Side-chain preferences of a minibinder against a bacterial DUF3368 protein

The target is a bacterial DUF3368 domain-containing protein, possibly represented here by a single domain. Its binding site is mostly helical, with hydrophobic side chains lying among charged and polar ones.

Target sequence: MIVFINSGPLMALAKLGLLELLSRLYGQVSFPTAVFREVVVRGREQGYSDAFLVQMAIQQGKLKVVKVNEGDLPSDIENLPLDMGEKQVLYLAQRDHADLILFDDEKVRKEVKARGLNVKGTLGVLIQAYRTGLLELNEVQKIIEAIMGREDIWISEELCRRVLSKVESADKEAE

Starting binder, 78 residues: QPETEDEKFARDVIRDYAEKNKDKNPKLKEVLEKVDKMSMDELKEYFQRLAEEHPEHADQYGFLIINIKVEMGEDPSQ

Backbone model:
């Protein structure tokens, strides 16, 4: 399974202590040089603990960094109104025919769908973990409540509440 | 002699990190003296030795090694 992750969901999962879900759901998840620079390099410079967790996952081979040179981007991607990390993730996903890309930013969804690629956000990973039995209902509820209570994880309360409703409905139907 | 942009970026990260952390880890003062004088391969070997000899800061030397490997397109898990 070929999966790429952007900075947003990578940092969110690291801050929540849930990086292991990536390996359990998808195996080896990859991200480009620009995401490494943003999450690990900048995060270490600022003393963020999520940067250390991502570093350890790289050292353990659970996360993979893929080198991307700025000259490698085709002009249709380079000209998009996206940041460099988003552009590099989209480039790699298209080049490698990725099965899934992990993005939280709504701006990228139009480009992902236009390119025939599958996308999930951080909350989508949590839903999948619940459906596969990696998380129980109460664990998903606690995690989403933690997300809504943190200023350093930027996922809308509206989306969080919709996901809670979806998971709770699914649990009822499984009866 | 000619340094690539990736090598320059890797050195800048090492230098900036060492400047910020040298008061808590005095070995980073030594790193600052060496960062512009050693090749990427020499720096990796140097940081590997520091991690082995000074395990109390091994996470810092591990970060500096990974930074070099990523910028050089090498496998950071190896």
């Amino acid at each position: 399974m070929i999966v790429f992750i952007n900075s947003g969901p990578l940092m969110a999962l690291a801050k929540l202590g849930l990086l292991e879900l990536l390996s359990r759901l998808y195996g080896q998840v990859s991200f480009p040089t620009a995401v490494f620079r943003e999450v690990v390099v900048r995060g270490r410079e600022q003393g963020y603990s999520d940067a250390f967790l991502v570093q350890m996952a790289i050292q353990q081979g659970k996360l993979k960094v893929v080198k991307v040179n700025e000259g490698d981007l085709p002009s249709d991607i380079e000209n998009l109104p996206l940041d460099m990390g988003e552009k590099q993730v989209l480039y790699l996903a298209q080049r490698d025919h990725a099965d899934l890309i992990l993005f939280d930013d709504e701006k990228v969804r139009k480009e992902v769908k236009a390119r025939g690629l599958n996308v999930k956000g951080t909350l989508g990973v949590l839903i999948q973990a619940y459906r596969t039995g990696l998380l129980e209902l109460n664990e998903v509820q606690k995690i989403i409540e933690a997300i809504m209570g943190r200023e350093d994880i930027w996922i809308s309360e509206e989306l969080c509440r919709r996901v809670l409703s979806k998971v709770e409905s699914a649990d009822k139907e499984a009866e | 002699q000619p340094e690539t942009e990736d090598e320059k970026f890797a050195r800048d990260v090492i230098r900036d990190y060492a400047e910020k952390n040298k008061d808590k880890n005095p070995k980073l003062k030594e790193v600052l003296e060496k960062v512009d004088k050693m090749s990427m391969d020499e720096l990796k070997e140097y940081f590997q030795r520091l991690a082995e000899e000074h395990p109390e800061h091994a996470d810092q030397y591990g970060f500096l090694i990974i930074n070099i490997k990523v910028e050089m397109g090498e496998d950071p898990s190896q």

The binder meets the site mainly through helices 1 and 4, which face the target's hydrophobic Phe36, Val40, Val41 and Val65 and its basic Arg37, Arg44 and Lys67. Each step makes one substitution in the running best, initially the starting binder. All structures and binding effects are computed predictions, not measurements.

Step 1. When p.Asp6Leu is modeled, the complex is destabilized. In binder helix 1, Asp6 forms a salt bridge with target Lys67, whereas leucine only grazes target Arg37, Lys67 and Asn69. The bridge from binder Glu71 to Lys67 also disappears. This basic patch probably favors a carboxylate over a hydrocarbon, and Asp6 stays.

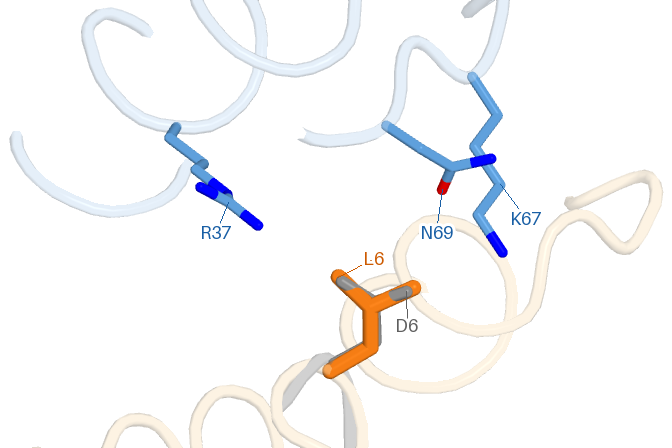
Binder p.Asp6Leu with target Arg37, Lys67 and Asn69, showing the old side chain in gray, the new one in orange and target residues in blue. The close-ups each come from a single predicted structure, whose polar contacts are dashed; the text goes by what most predictions agree on, which may be fewer bonds.

Step 2. Against the running best, p.Tyr61Phe ties on predicted binding. Neither ring makes steady contact with the target from this helix 4 position, which may be why removing the hydroxyl matters little. Tyr61 is retained.

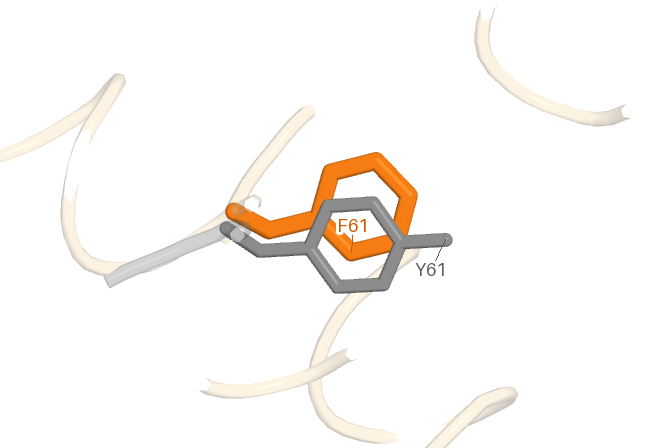
Binder p.Tyr61Phe, with no target residue near enough to be drawn.

Step 3. For p.Val70Ile, the computed verdict is a loss. Both side chains rest against target Phe36 and Val65 from helix 4, so the contacts alone do not explain the result. The extra carbon may crowd an already snug fit. Val70 stays.

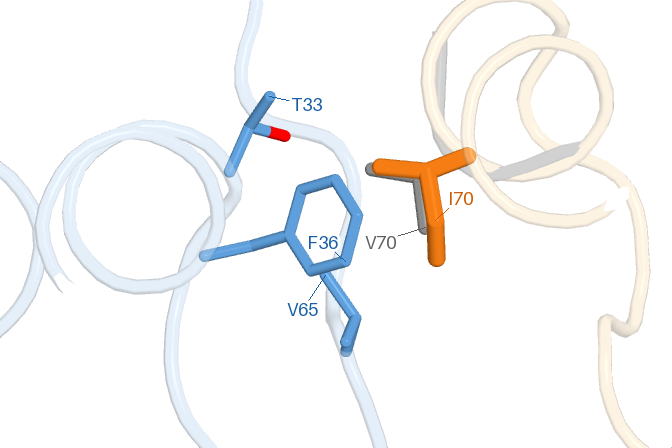
Binder p.Val70Ile with target Thr33, Phe36 and Val65.

Step 4. Modeling places p.Glu71Gly below the running best. Glu71, in binder helix 4, forms salt bridges with target Arg37 and Lys67 and a backbone hydrogen bond to Lys67. Glycine keeps only a faint contact with Lys67, although binder Asp6 now packs against that lysine. The missing charge is a likely cause, perhaps compounded by glycine's low helix propensity. Glu71 is kept.

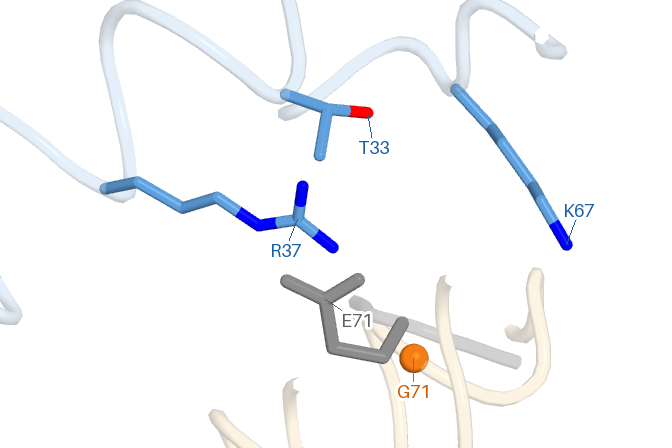
Binder p.Glu71Gly with target Thr33, Arg37 and Lys67.

Step 5. When p.Gly73Trp is modeled, the complex is strongly destabilized. Gly73 lies in a binder loop and just brushes target Lys67. With tryptophan, the binder cannot be placed reliably, so its new contacts are unknown. The loop may lack room for the ring or need glycine's backbone freedom. The substitution is dropped.

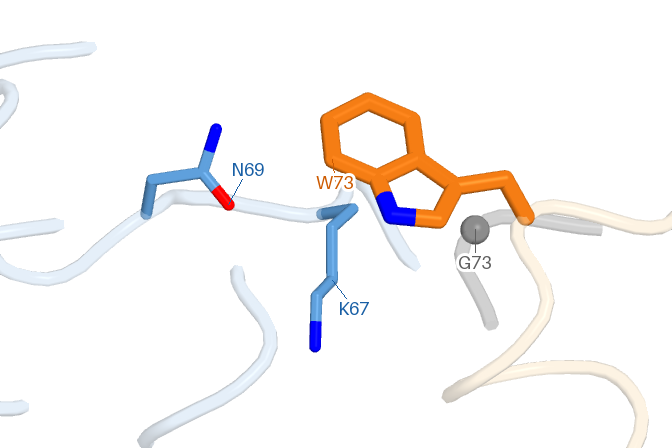
Binder p.Gly73Trp with target Lys67 and Asn69.

Step 6. Against the running best, p.Gly73Glu loses heavily on predicted binding. Glutamate lies against target Lys67, adding contact that glycine lacks, but forms no salt bridge. Large losses with both an aromatic and an acidic residue suggest that the loop depends on glycine itself, which stays.

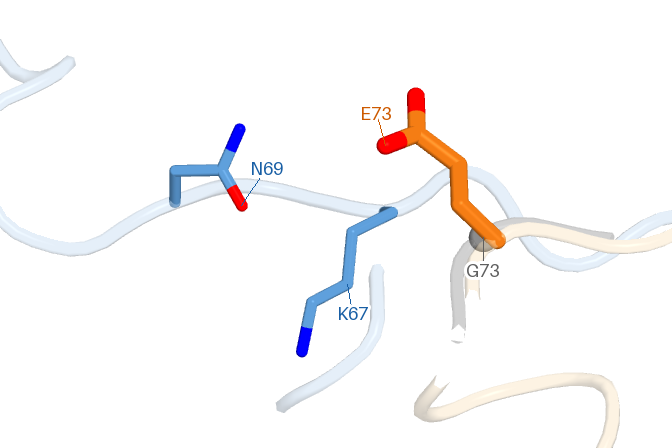
Binder p.Gly73Glu with target Lys67 and Asn69.

Step 7. The predicted result for p.Val70Trp is a large loss. Valine fits against target Phe36 and Val65, while the tryptophan variant has no dependable binding geometry. Together with the milder loss for isoleucine, this suggests a tight space where the penalty grows with bulk. Val70 remains.

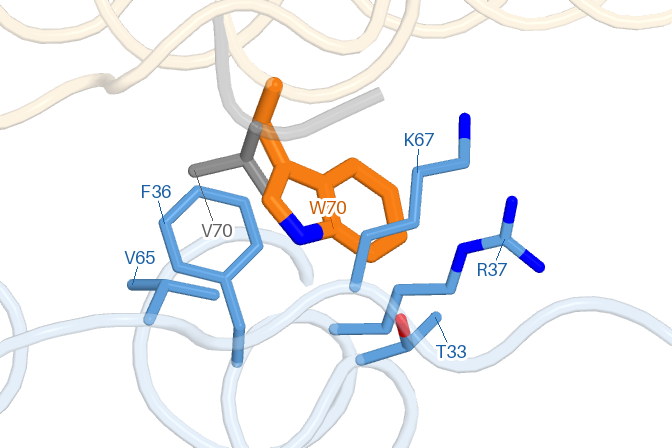
Binder p.Val70Trp with target Thr33, Phe36, Arg37, Val65 and Lys67.

Step 8. The calculation puts p.Phe9Tyr above the running best. Both rings lie against target Arg37 from binder helix 1, and no new contact accounts for the gain. Tyrosine keeps the aromatic face, and its more polar edge may better suit a charged neighbor. Tyr9 is carried forward.

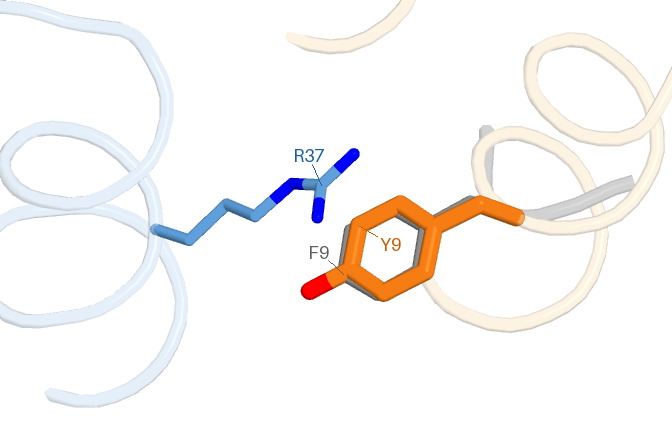
Binder p.Phe9Tyr with target Arg37.

Step 9. With p.Phe63Asp, the modeled complex is greatly destabilized. Phe63, in binder helix 4, covers target Val40, Val41 and Arg44, whereas the aspartate variant cannot be positioned with confidence. Replacing a broad nonpolar ring with a short carboxylate probably removes packing and puts a charge beside the valines, a cost the nearby arginine does not appear to offset. Phe63 stays.

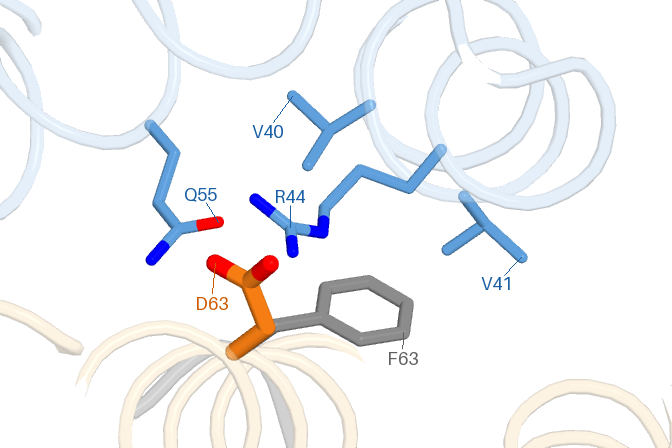
Binder p.Phe63Asp, overlaid on the earlier design's pose, with target Val40, Val41, Arg44 and Gln55.

Step 10. Against the running best, p.Asn67Val wins on predicted binding. Both residues only skim target Phe36 and Val41 from helix 4, but contacts shift elsewhere. Binder Asp6 gains a salt bridge to target Arg37, and binder Phe63 and Ile66 gain packing with target Gln55 and Ile58, respectively. Binder Tyr17 loses its hydrogen bond to target Arg44, and binder Glu71 its salt bridge to target Lys67. Valine plausibly suits these nonpolar surroundings better than an amide and lets the helix settle differently. Val67 joins Tyr9 in the running best.

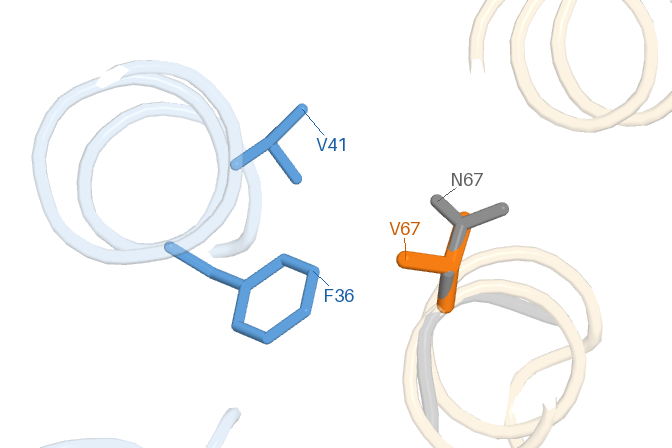
Binder p.Asn67Val with target Phe36 and Val41.

Step 11. For p.Glu71Arg, the computed verdict is a large loss. The backbone hydrogen bond to target Lys67 survives, but the salt bridge with target Arg37 gives way to a close approach of positive charges. The contacts gained in step 10 vanish, while others appear, including binder Tyr17's bond to target Arg44. Repulsion is the likely cause and, with the glycine result, points to a need for negative charge here. Glu71 is retained.

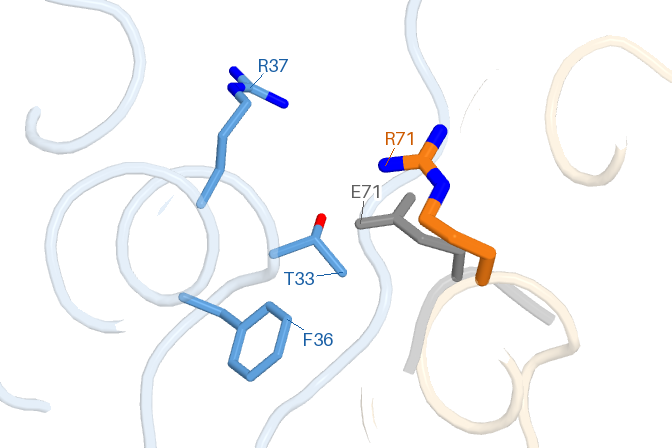
Binder p.Glu71Arg with target Thr33, Phe36 and Arg37.

Step 12. Modeling ranks p.Val13Leu below the running best. Val13 in binder helix 1 sits against target Val41, which the longer leucine hardly contacts. Salt bridges form from binder Lys20 and Glu71 to target Glu45 and Lys67, respectively, but binder Asp6 loses its bridge to target Arg37 and binder Ile66 its packing with target Ile58. The new ion pairs apparently cannot make up for a poorer fit. Val13 stays.

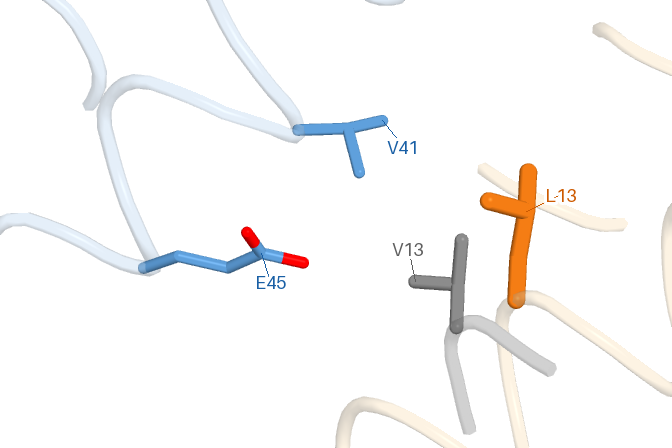
Binder p.Val13Leu with target Val41 and Glu45.

Step 13. When p.Pro76Ala is modeled, the stability of the complex is essentially unaffected. The binder's loop proline leans on target Ile58, while alanine only brushes Ile58 and Gln59, and binder Ile66 also loses its packing with Ile58. New contacts may compensate: binder Tyr17 hydrogen-bonds to target Arg44, binder Val67 meets target Phe36, and a hydrogen bond links the backbones of binder Gln78 and target Gln59. Pro76 is kept.

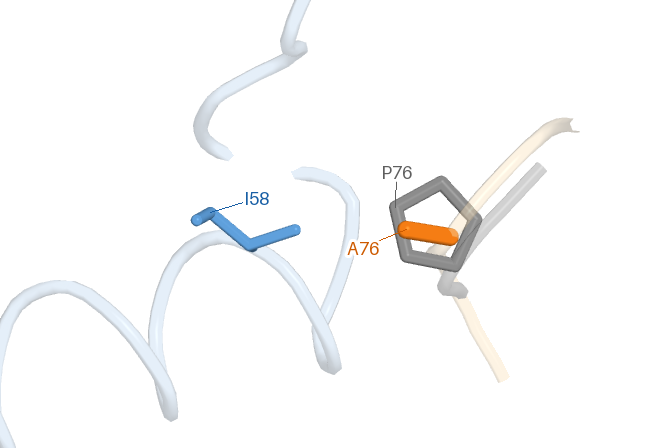
Binder p.Pro76Ala with target Ile58.

Step 14. Against the running best, p.Asp59Gly is expected to tie on binding. Asp59 in binder helix 4 forms a salt bridge with target Arg44, which glycine scarcely reaches. The pair seems to contribute little overall, perhaps because its attraction barely repays the cost of shedding water. Asp59 remains.

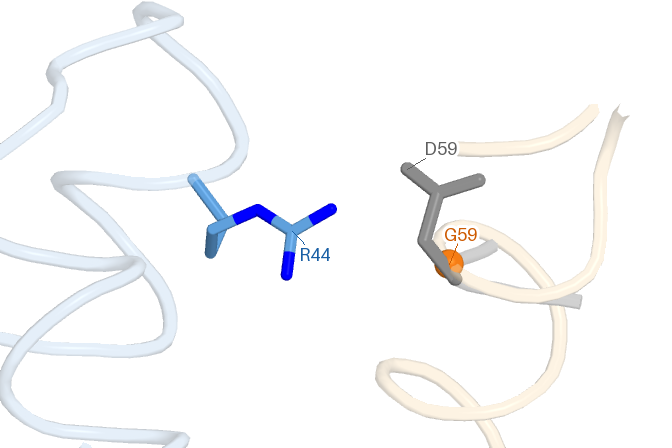
Binder p.Asp59Gly with target Arg44.

Step 15. The predicted effect of p.Tyr17Phe is neutral. In the running best, this helix 1 tyrosine has already lost its hydrogen bond to target Arg44, and either ring makes only glancing contact with that residue. The hydroxyl appears dispensable, but with no gain from removing it, Tyr17 stays.

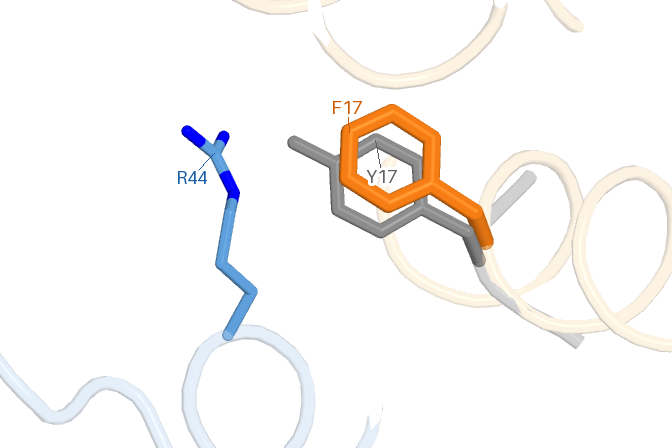
Binder p.Tyr17Phe with target Arg44.

Step 16. The calculation places p.Ile66Val level with the running best. From binder helix 4, isoleucine contacts target Phe36, Gln55 and Ile58, while valine contacts Phe36 and Gln59. A branched hydrophobic side chain against Phe36 may be enough here. Ile66 is retained.

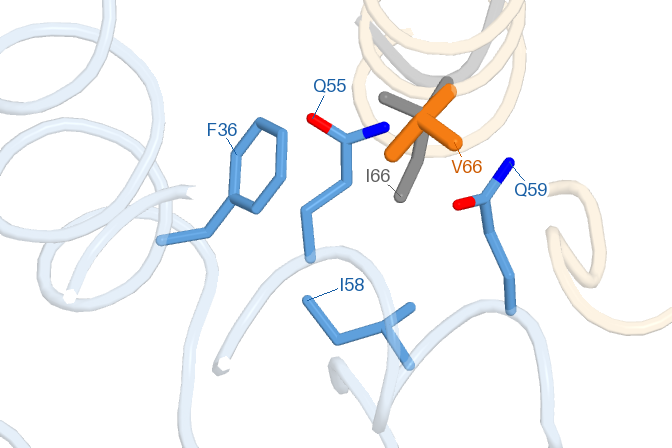
Binder p.Ile66Val with target Phe36, Gln55, Ile58 and Gln59.

Step 17. With p.Gln60Asp, the modeled complex is about as stable as before. Neither residue engages the target steadily from this helix 4 position. Binder Tyr17 regains its hydrogen bond to target Arg44 without evident benefit, and Gln60 is kept.

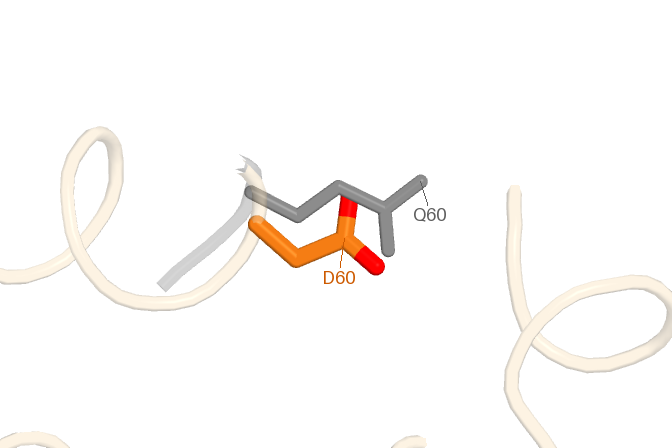
Binder p.Gln60Asp, with no target residue near enough to be drawn.

The best design overall carries p.Phe9Tyr and p.Asn67Val. Its predicted binding is far better than that of the starting binder, and its interface is modeled with confidence.

Final binder: QPETEDEKYARDVIRDYAEKNKDKNPKLKEVLEKVDKMSMDELKEYFQRLAEEHPEHADQYGFLIIVIKVEMGEDPSQ

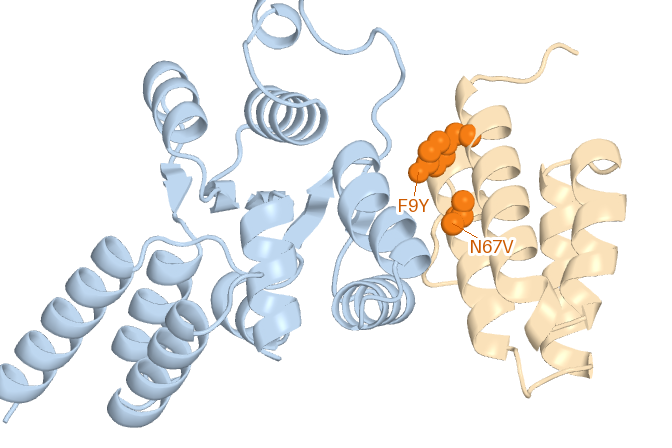
The whole final complex, with the target in pale blue, the binder in pale orange and side chains that differ from the start as orange spheres.

For this target, the predictions favor a closely fitted hydrophobic face on the binder. On helix 4, this means an aromatic ring at position 63 over target Val40, Val41 and Arg44, isoleucine or valine at 66 against target Phe36, valine rather than asparagine at 67, and a compact valine at 70 against target Phe36 and Val65. On helix 1, they favor valine at 13 against target Val41 and tyrosine at 9 against target Arg37. Acidic residues at binder positions 6 and 71 complement target Arg37 and Lys67, and glycine is preferred at loop position 73.

The predictions disfavor extra bulk at binder positions 13, 70 and 73, a carboxylate at 63, and loss of negative charge at 6 or 71, especially reversal at 71. Positions 17, 59, 60, 61 and 76 each tolerate the one substitution tried. Shape and local chemistry appear to be better guides than simply adding contacts, since a variant can gain salt bridges and still lose predicted binding.